The surface that this nanobody covers on its target, a DUF1902 domain-containing protein from the Parcubacteria group, is part helix and part strand. The helical portion presents aromatic and aliphatic side chains with charged residues at either end, and the strands alongside supply a tryptophan and a serine-rich stretch near the C-terminus. Every structure and every effect on binding described here is predicted by computation, not measured.

Target sequence: MNTPQKGKVRWIVFKDTDTWYASCLEFNIVESGDDARIALINMFDAMTGYIESVAKVKGSRYQALNQKPADEYEKLWVIANSDKKIKSPYTIDTFGYSSISK

Starting nanobody sequence: EVQLVESGGGVVQPGGSLRLSCAASGFTFSSYFMSWVRQAPGKGPEWVSSITPSSIFKLYADSVKGRFTISRDNSKNTLYLQMNSLRPEDTALYYCAKEVLSLSSPPDYSSQGTLVTVSS

In silico complex, binder last:
């Protein structure tokens, strides 16, 4: 279970046509950029502001940091982690984990 | 001009620990992602770890997860890498880098790096 001080989230970078996107699954945050690196940086900037806002909510059980990912991004994660060449409407560039640490 | 000076390397036995430091100047350190990149003899550069400006998010290469810890002190413009449970395959020249999040953007070799040698 993620808190503002501890946790782990999944992220994935993918391309749709001419636009790069980076999605944080547990936050349901999606950002774009002119290349994969920019999209990823924009995503982490958004994630930082998101966590800071959630940390200000008194009595929170941090549900906003432990969301069920949107189905389309969960499917992309499964495709990215599969050994099989499954068709995807997107080009998947990179994916990984980020720890939450404060 | 951007300056990054690495230190803390040395020779250590397998299973040992080292703490690397990177002193930064010439830019607003607290506004940027910072990364550690290493290069073993005869190999290409390998991204090791990255940390966000506020330290809230940290990323690690699979090869170092659970053994290495990245941190930063924005008041001292300093980046750190705590390396525990060192293995011979961790032997490399270690560099810090501004905003390098992947191996597709290799480091600018303008800095010397700090050498880590893990051998018995």
């Amino acid at each position: 279970m993620n808190t503002p001080q501890k946790g782990k989230v999944r992220w994935i970078v993918f391309k749709d046509t001419d636009t790069w996107y980076a999605s944080c699954l547990e936050f349901n945050i999606v950002e774009s950029g002119d290349d994969a690196r920019i999209a990823l940086i924009n995503m982490f900037d958004a994630m930082t502001g998101y966590i800071e806002s959630v940390a200000k909510v008194k009595g929170s059980r941090y549900q906003a940091l432990n969301q069920k990912p949107a189905d389309e991004y969960e499917k992309l994660w499964v495709i990215a982690n599969s050994d099989k060449k499954i068709k995807s409407p997107y080009t998947i560039d990179t994916f990984g984990y980020s720890s939450i640490s404060k | 001009e951007v300056q990054l000076v690495e230190s803390g390397g040395g020779v250590v036995q397998p299973g040992g620990s080292l703490r690397l430091s990177c002193a930064a100047s010439g830019f607003t350190f607290s506004s940027y992602f910072m990364s550690w990149v290493r290069q073993a003899p005869g190999k290409g550069p390998e991204w090791v770890s990255s940390i966000t400006p506020s330290s809230i998010f940290k990323l690690y290469a699979d090869s170092v997860k659970g053994r290495f810890t990245i941190s930063r002190d924005n008041s001292k413009n300093t980046l750190y890498l705590q390396m525990n449970s060192l293995r011979p395959e961790d032997t490399a020249l270690y560099y810090c880098a501004k905003e390098v999040l992947s191996l597709s953007s290799p480091p600018d070799y303008s800095s010397q790096g700090t050498l880590v040698t893990v051998s018995s």

Residues are numbered sequentially along each chain, not by an antibody scheme. In the starting model, binder F33, T52, F57 and L59 gather around target F44. Binder I56 and K58 form backbone hydrogen bonds with target S101 and S99, respectively, while binder E99 makes a salt bridge with target R37 and binder L101 rests against target L40 and I41. Each mutant is built on the best design so far, the incumbent, and is compared with it.

S102M is predicted to improve binding. The binder's serine has no stable contact with the target, whereas the methionine lies against target W11. A long, flexible, nonpolar side chain suits an indole ring, and the added burial probably accounts for the gain. This mutant becomes the incumbent.

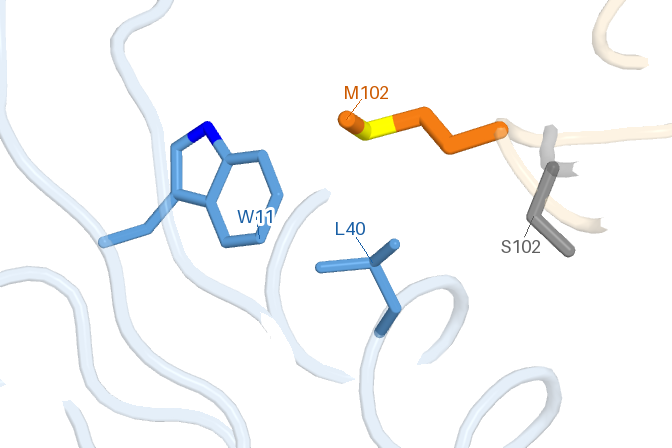
Binder substitution S102M, with the old side chain in gray, the new one in orange, and target W11 and L40 in blue. The close-ups each come from a single predicted structure, whose polar contacts are dashed; a bond that most other predictions lack is treated as absent in the text.

The double mutant L103F/S104R ranks better, and both substitutions are carried forward. Binder L103 leans on target R37, but the phenylalanine finds no lasting partner. Position 104 changes in the opposite direction, from an unengaged serine to an arginine that forms a salt bridge with target D93. The new charge pair is a plausible contributor, but neither substitution is tested alone, so the credit cannot be assigned.

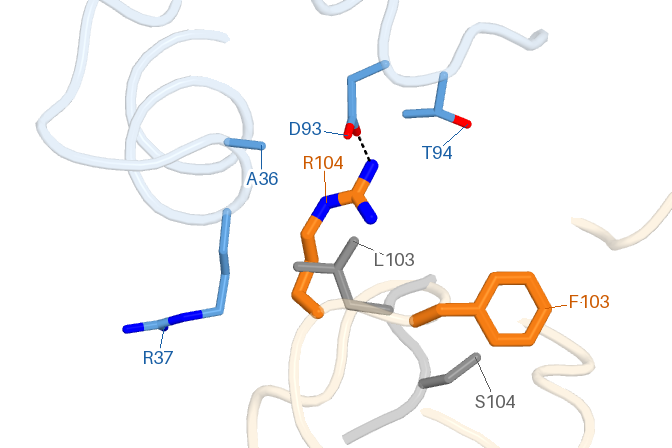
Binder substitutions L103F/S104R beside target A36, R37, D93 and T94.

F57S/E99L is predicted to be very harmful and is discarded. In the incumbent, binder F57 sits among target F27, F44, M47, T48, I51 and I100, and binder E99 pairs with target R37. The mutant cannot be placed on the target with confidence. Serine would leave a hydrophobic pocket largely empty and leucine cannot form a salt bridge, so either loss, or both, could be responsible.

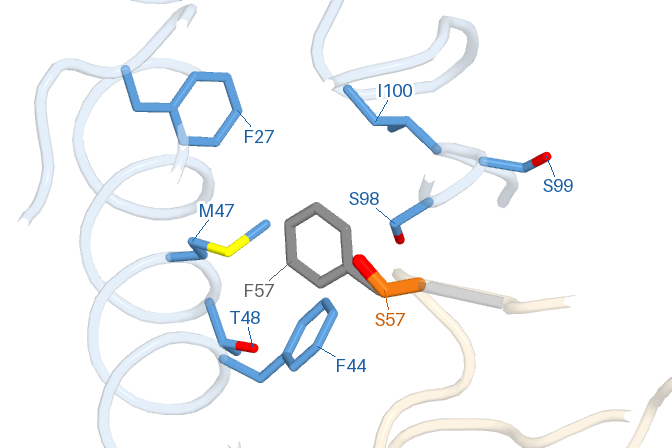
F57S, with the mutant laid onto the earlier design's pose, among target F27, F44, M47, T48, S98, S99 and I100.

S105Y is predicted to be harmless, but brings no clear benefit. The tyrosine reaches target R37, where the serine has no consistent contact, and binder L59 additionally meets target S98. These extra contacts do not translate into a better ranking, and the incumbent stands.

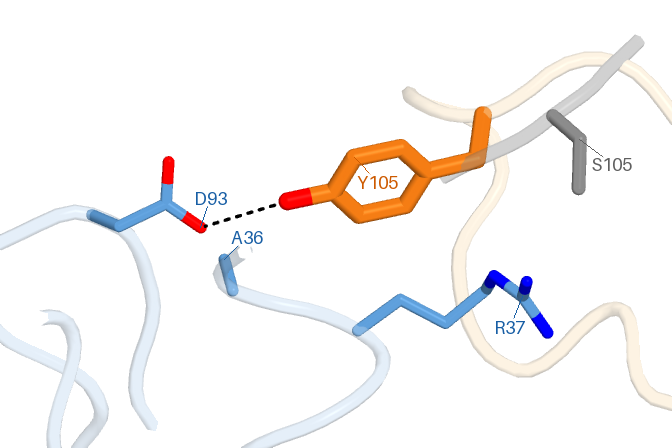
Binder substitution S105Y near target A36, R37 and D93.

F57V is predicted to weaken binding greatly and is not kept. No reliable complex emerges for this mutant. Valine is hydrophobic, but it is short and branches close to the backbone, so it probably cannot span the pocket between target F27, F44, M47 and I100 as the phenyl ring does. A change at binder position 57 is thus enough to cause a large predicted loss even with E99 intact.

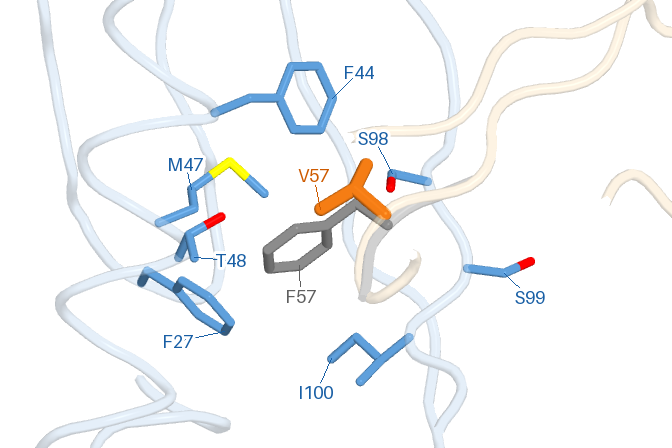
F57V, superimposed on the earlier design's pose, with target F27, F44, M47, T48, S98, S99 and I100.

F33S underperforms in silico by a wide margin, so the phenylalanine stays. Binder F33 covers I41 and F44 on the target helix, and with serine in its place the binding mode becomes uncertain. A small polar side chain presumably cannot shield this nonpolar patch.

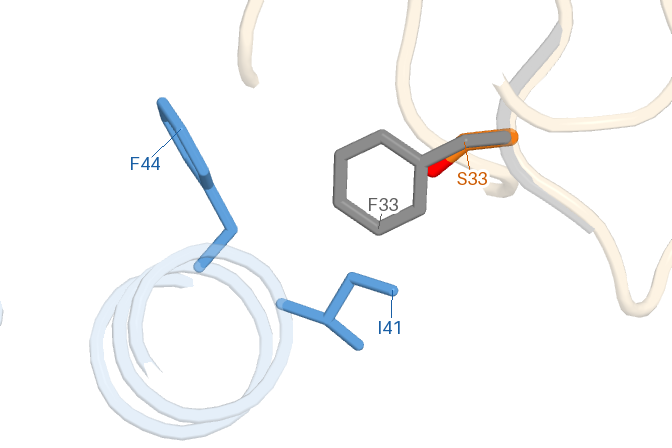
F33S, laid onto the earlier design's pose, next to target I41 and F44.

K58Q is predicted to be helpful and joins the incumbent. Both lysine and glutamine use their backbone to hydrogen-bond with target S98 and S99. The lysine's further hydrogen bond to target S101 is absent in this mutant, as is the contact between binder L101 and target L40. The contacts therefore do not explain the gain, although they show that the backbone pairing survives the change of side chain.

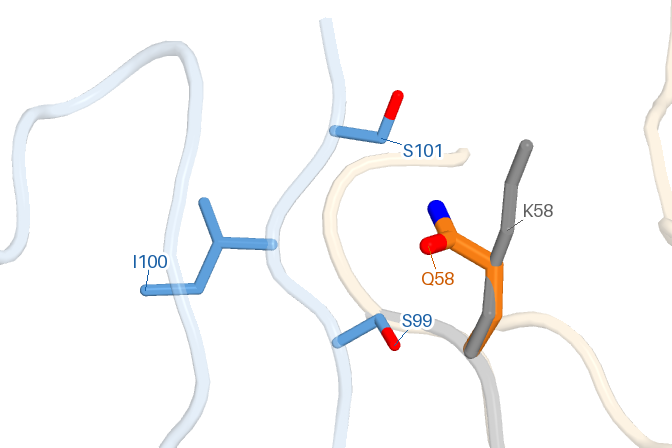
Binder substitution K58Q alongside target S99, I100 and S101.

S105Y, now in the background containing Q58, ranks about level with the incumbent. Once more, a serine with no settled partner gives way to a tyrosine lying against target R37. The agreement between backgrounds suggests that this contact is worth little, and the serine is retained.

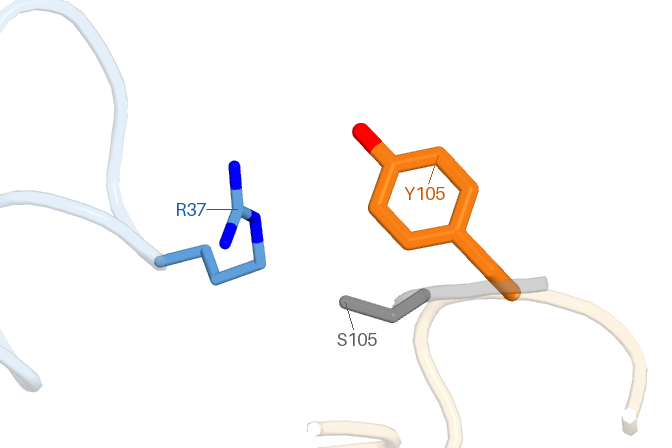
Binder substitution S105Y with target R37.

L101Y leaves predicted binding essentially unchanged and is not adopted. The binder's leucine touches target R37 and I41, whereas the tyrosine holds no persistent contact. That these contacts can go at no evident cost suggests that position 101 plays a secondary part in the interface.

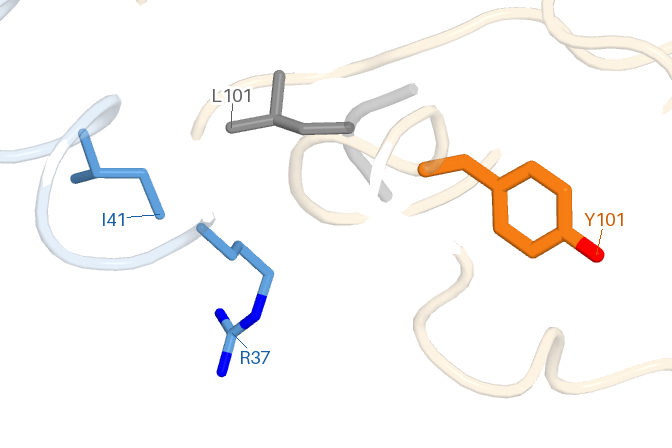
Binder substitution L101Y near target R37 and I41.

I56E is predicted to impair binding severely and is rejected. Binder I56 sets its side chain against target I51 while its backbone pairs with that of target S101, but the mutant has no dependable placement. Glutamate would bring a charge to a nonpolar contact, and it may also be repelled by nearby target E52.

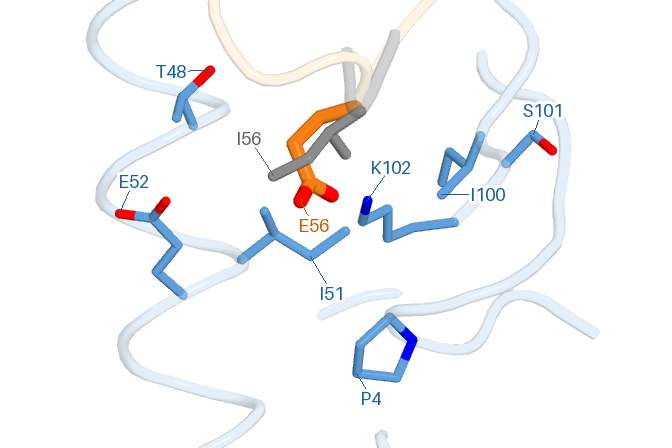
I56E, overlaid on the earlier design's pose, with target P4, T48, I51, E52, I100, S101 and K102.

F57Y ranks far worse, leaving the incumbent in place. Tyrosine adds only a hydroxyl to the ring held among target F27, F44, M47 and their neighbors, yet the complex is no longer modelled with confidence. The likely reading is that the pocket has neither room nor a hydrogen-bonding partner for a polar group at the tip of the ring.

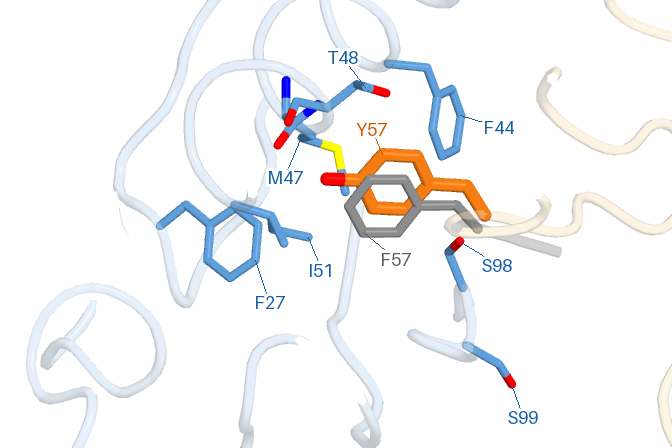
Binder substitution F57Y among target F27, F44, M47, T48, I51, S98 and S99.

S55G outperforms the incumbent in silico and replaces it. Serine and glycine alike only graze target S101. The differences appear elsewhere, as binder L101 regains target L40 and binder R104 comes to lie against target R37. Glycine allows backbone angles that are strained for other residues, so it may relax the loop leading into binder I56 and F57 and let the nanobody seat better, although this is an inference.

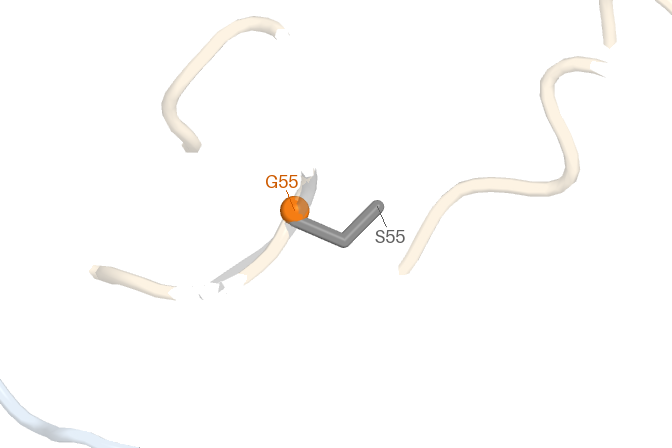
Binder substitution S55G, with no target residue close enough to be drawn.

T52I is predicted to weaken binding sharply and is set aside. Isoleucine still touches target F44, as threonine does, but contacts fall away elsewhere: binder F57 loses target T48, binder L101 loses target L40, and binder R104 loses target R37. The bulkier side chain may act as a wedge that shifts the nanobody, or the threonine hydroxyl may help to shape its own loop. Greater hydrophobicity is not automatically an advantage, even beside an aromatic ring.

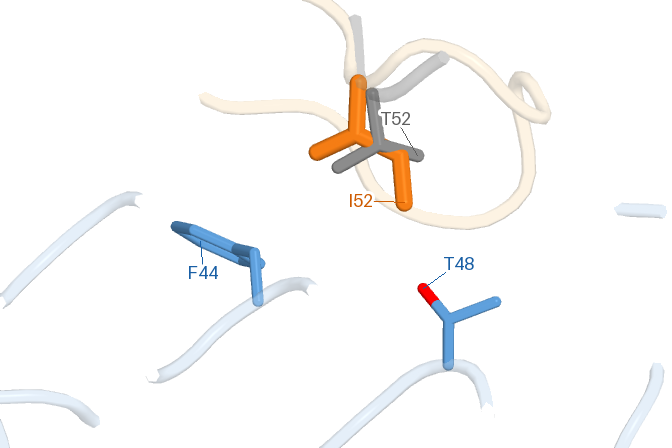
Binder substitution T52I beside target F44 and T48.

F57V, made in the incumbent that now carries G55 and Q58, again ranks far worse and is dropped. The phenylalanine's contacts, from target F27 across to I100, give way to a complex with no well-defined arrangement. The intervening gains apparently cannot compensate for an underfilled pocket.

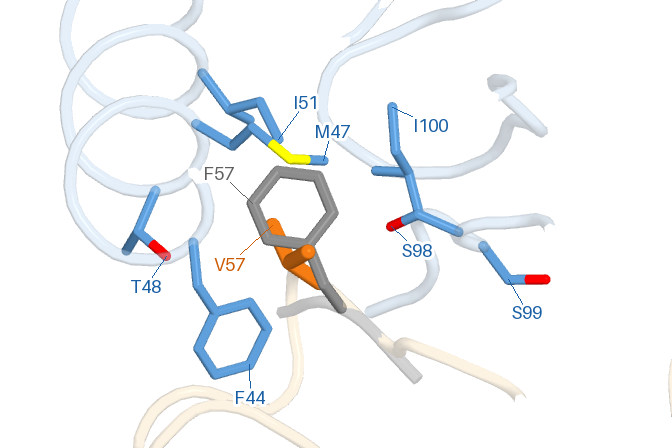
Binder substitution F57V with target F44, M47, T48, I51, S98, S99 and I100.

L59P is predicted to be highly harmful, and the leucine is kept. Binder L59 bridges target W11 and F44, linking the strand and helix portions of the site, whereas the proline mutant yields no trustworthy pose. Proline has less reach and lacks a backbone amide hydrogen, so it could both remove this packing and distort the strand through which binder Q58 pairs with the target.

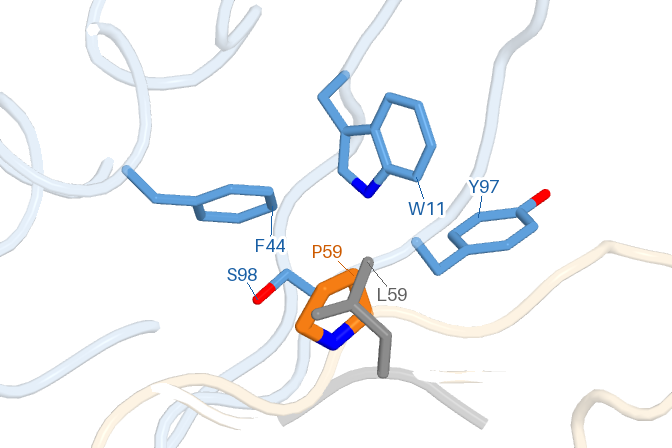
Binder substitution L59P near target W11, F44, Y97 and S98.

S54M/F57W underperforms heavily in silico, and neither substitution is retained. In the incumbent, binder S54 only brushes target T48, while binder F57 occupies the hydrophobic pocket. The mutant's position on the target is unresolved. An indole too large for that pocket would fit with the other results at position 57, but the methionine cannot be excluded as a cause.

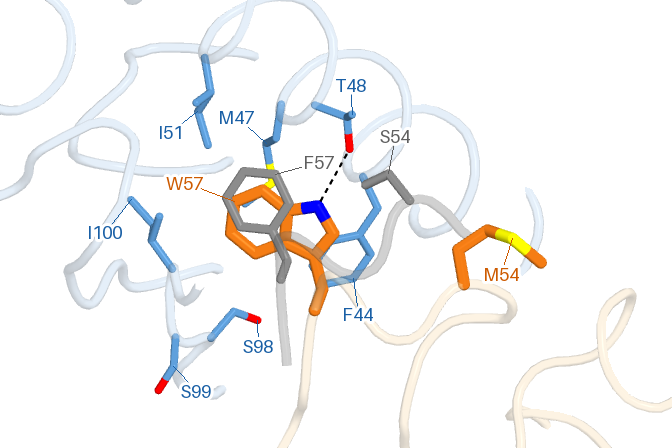
Binder substitutions S54M/F57W with target F44, M47, T48, I51, S98, S99 and I100.

I56E, this time next to binder G55, is again predicted to impair binding greatly and is not carried forward. The isoleucine's contact with target I51 and its backbone bond to target S101 have no credible counterpart, because the mutant cannot be reliably positioned. Any flexibility that the glycine adds seems insufficient to accommodate a charge here.

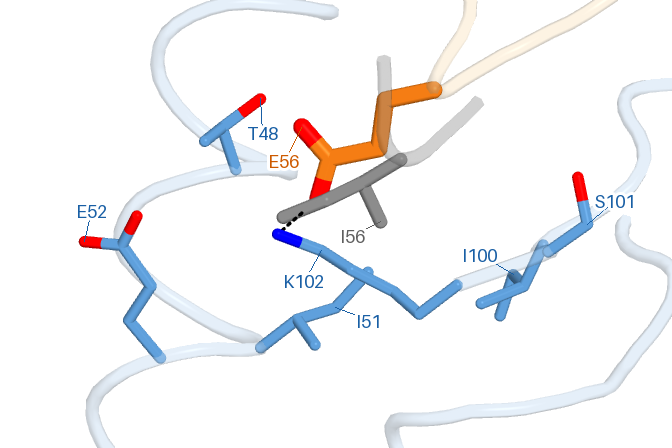
Binder substitution I56E beside target T48, I51, E52, I100, S101 and K102.

I56H ranks far worse than the incumbent, which is unchanged. Histidine could in principle keep the backbone bond to target S101, yet no convincing complex is obtained. Because histidine is mostly uncharged at neutral pH, negative charge cannot be the whole explanation at this position. The histidine and glutamate results together point to a need for nonpolar, suitably shaped packing against target I51.

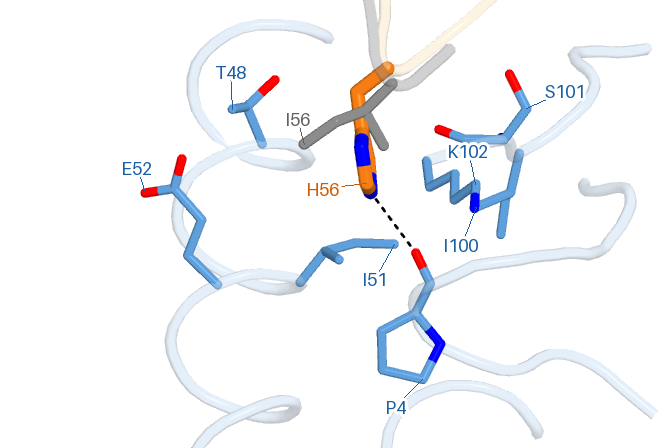
Binder substitution I56H with target P4, T48, I51, E52, I100, S101 and K102.

The best design overall is the incumbent carrying S55G/K58Q/S102M/L103F/S104R. It ranks far better than the starting nanobody, and its interface is predicted with confidence.

Final nanobody sequence: EVQLVESGGGVVQPGGSLRLSCAASGFTFSSYFMSWVRQAPGKGPEWVSSITPSGIFQLYADSVKGRFTISRDNSKNTLYLQMNSLRPEDTALYYCAKEVLMFRSPPDYSSQGTLVTVSS

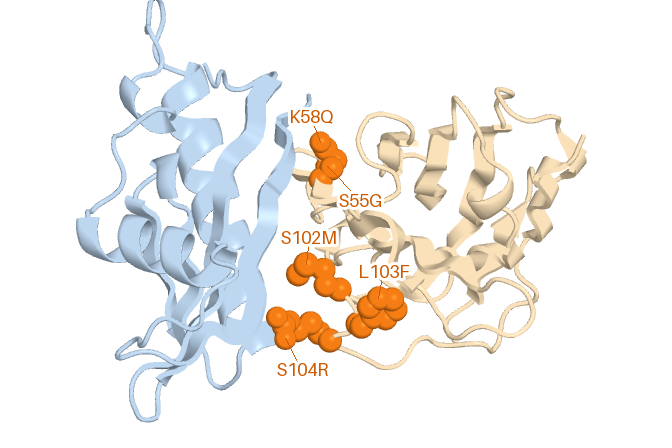
The whole final complex, with the target in pale blue, the binder in pale orange, and the side chains that differ from the start as orange spheres.

Against this target, the predictions favor a closely fitted hydrophobic core around target F44. Binder position 57 calls for phenylalanine, since both the smaller valine and the hydroxyl-bearing tyrosine rank far below it. Around it, the preferred binder residues are an aromatic F33 over target I41 and F44, an aliphatic I56 against target I51, L59 between target W11 and F44, and a compact T52. Backbone hydrogen bonds from binder positions 56 and 58 tie this core to the target's C-terminal strand, with glutamine favored over lysine at 58 and glycine over serine at 55.

Beyond the core, the predictions favor methionine at binder position 102 against target W11, and the binder pair F103 and R104, whose arginine forms a salt bridge with target D93 and also touches target R37 and T94. Binder E99 keeps its salt bridge with target R37, although its separate value is untested, and tyrosine at binder position 101 or 105 is tolerated without benefit. What the predictions advise against is shrinking the core aromatics, adding bulk at position 52, placing polar or charged groups at 56 or 57, and introducing proline at 59 beside the backbone pairing.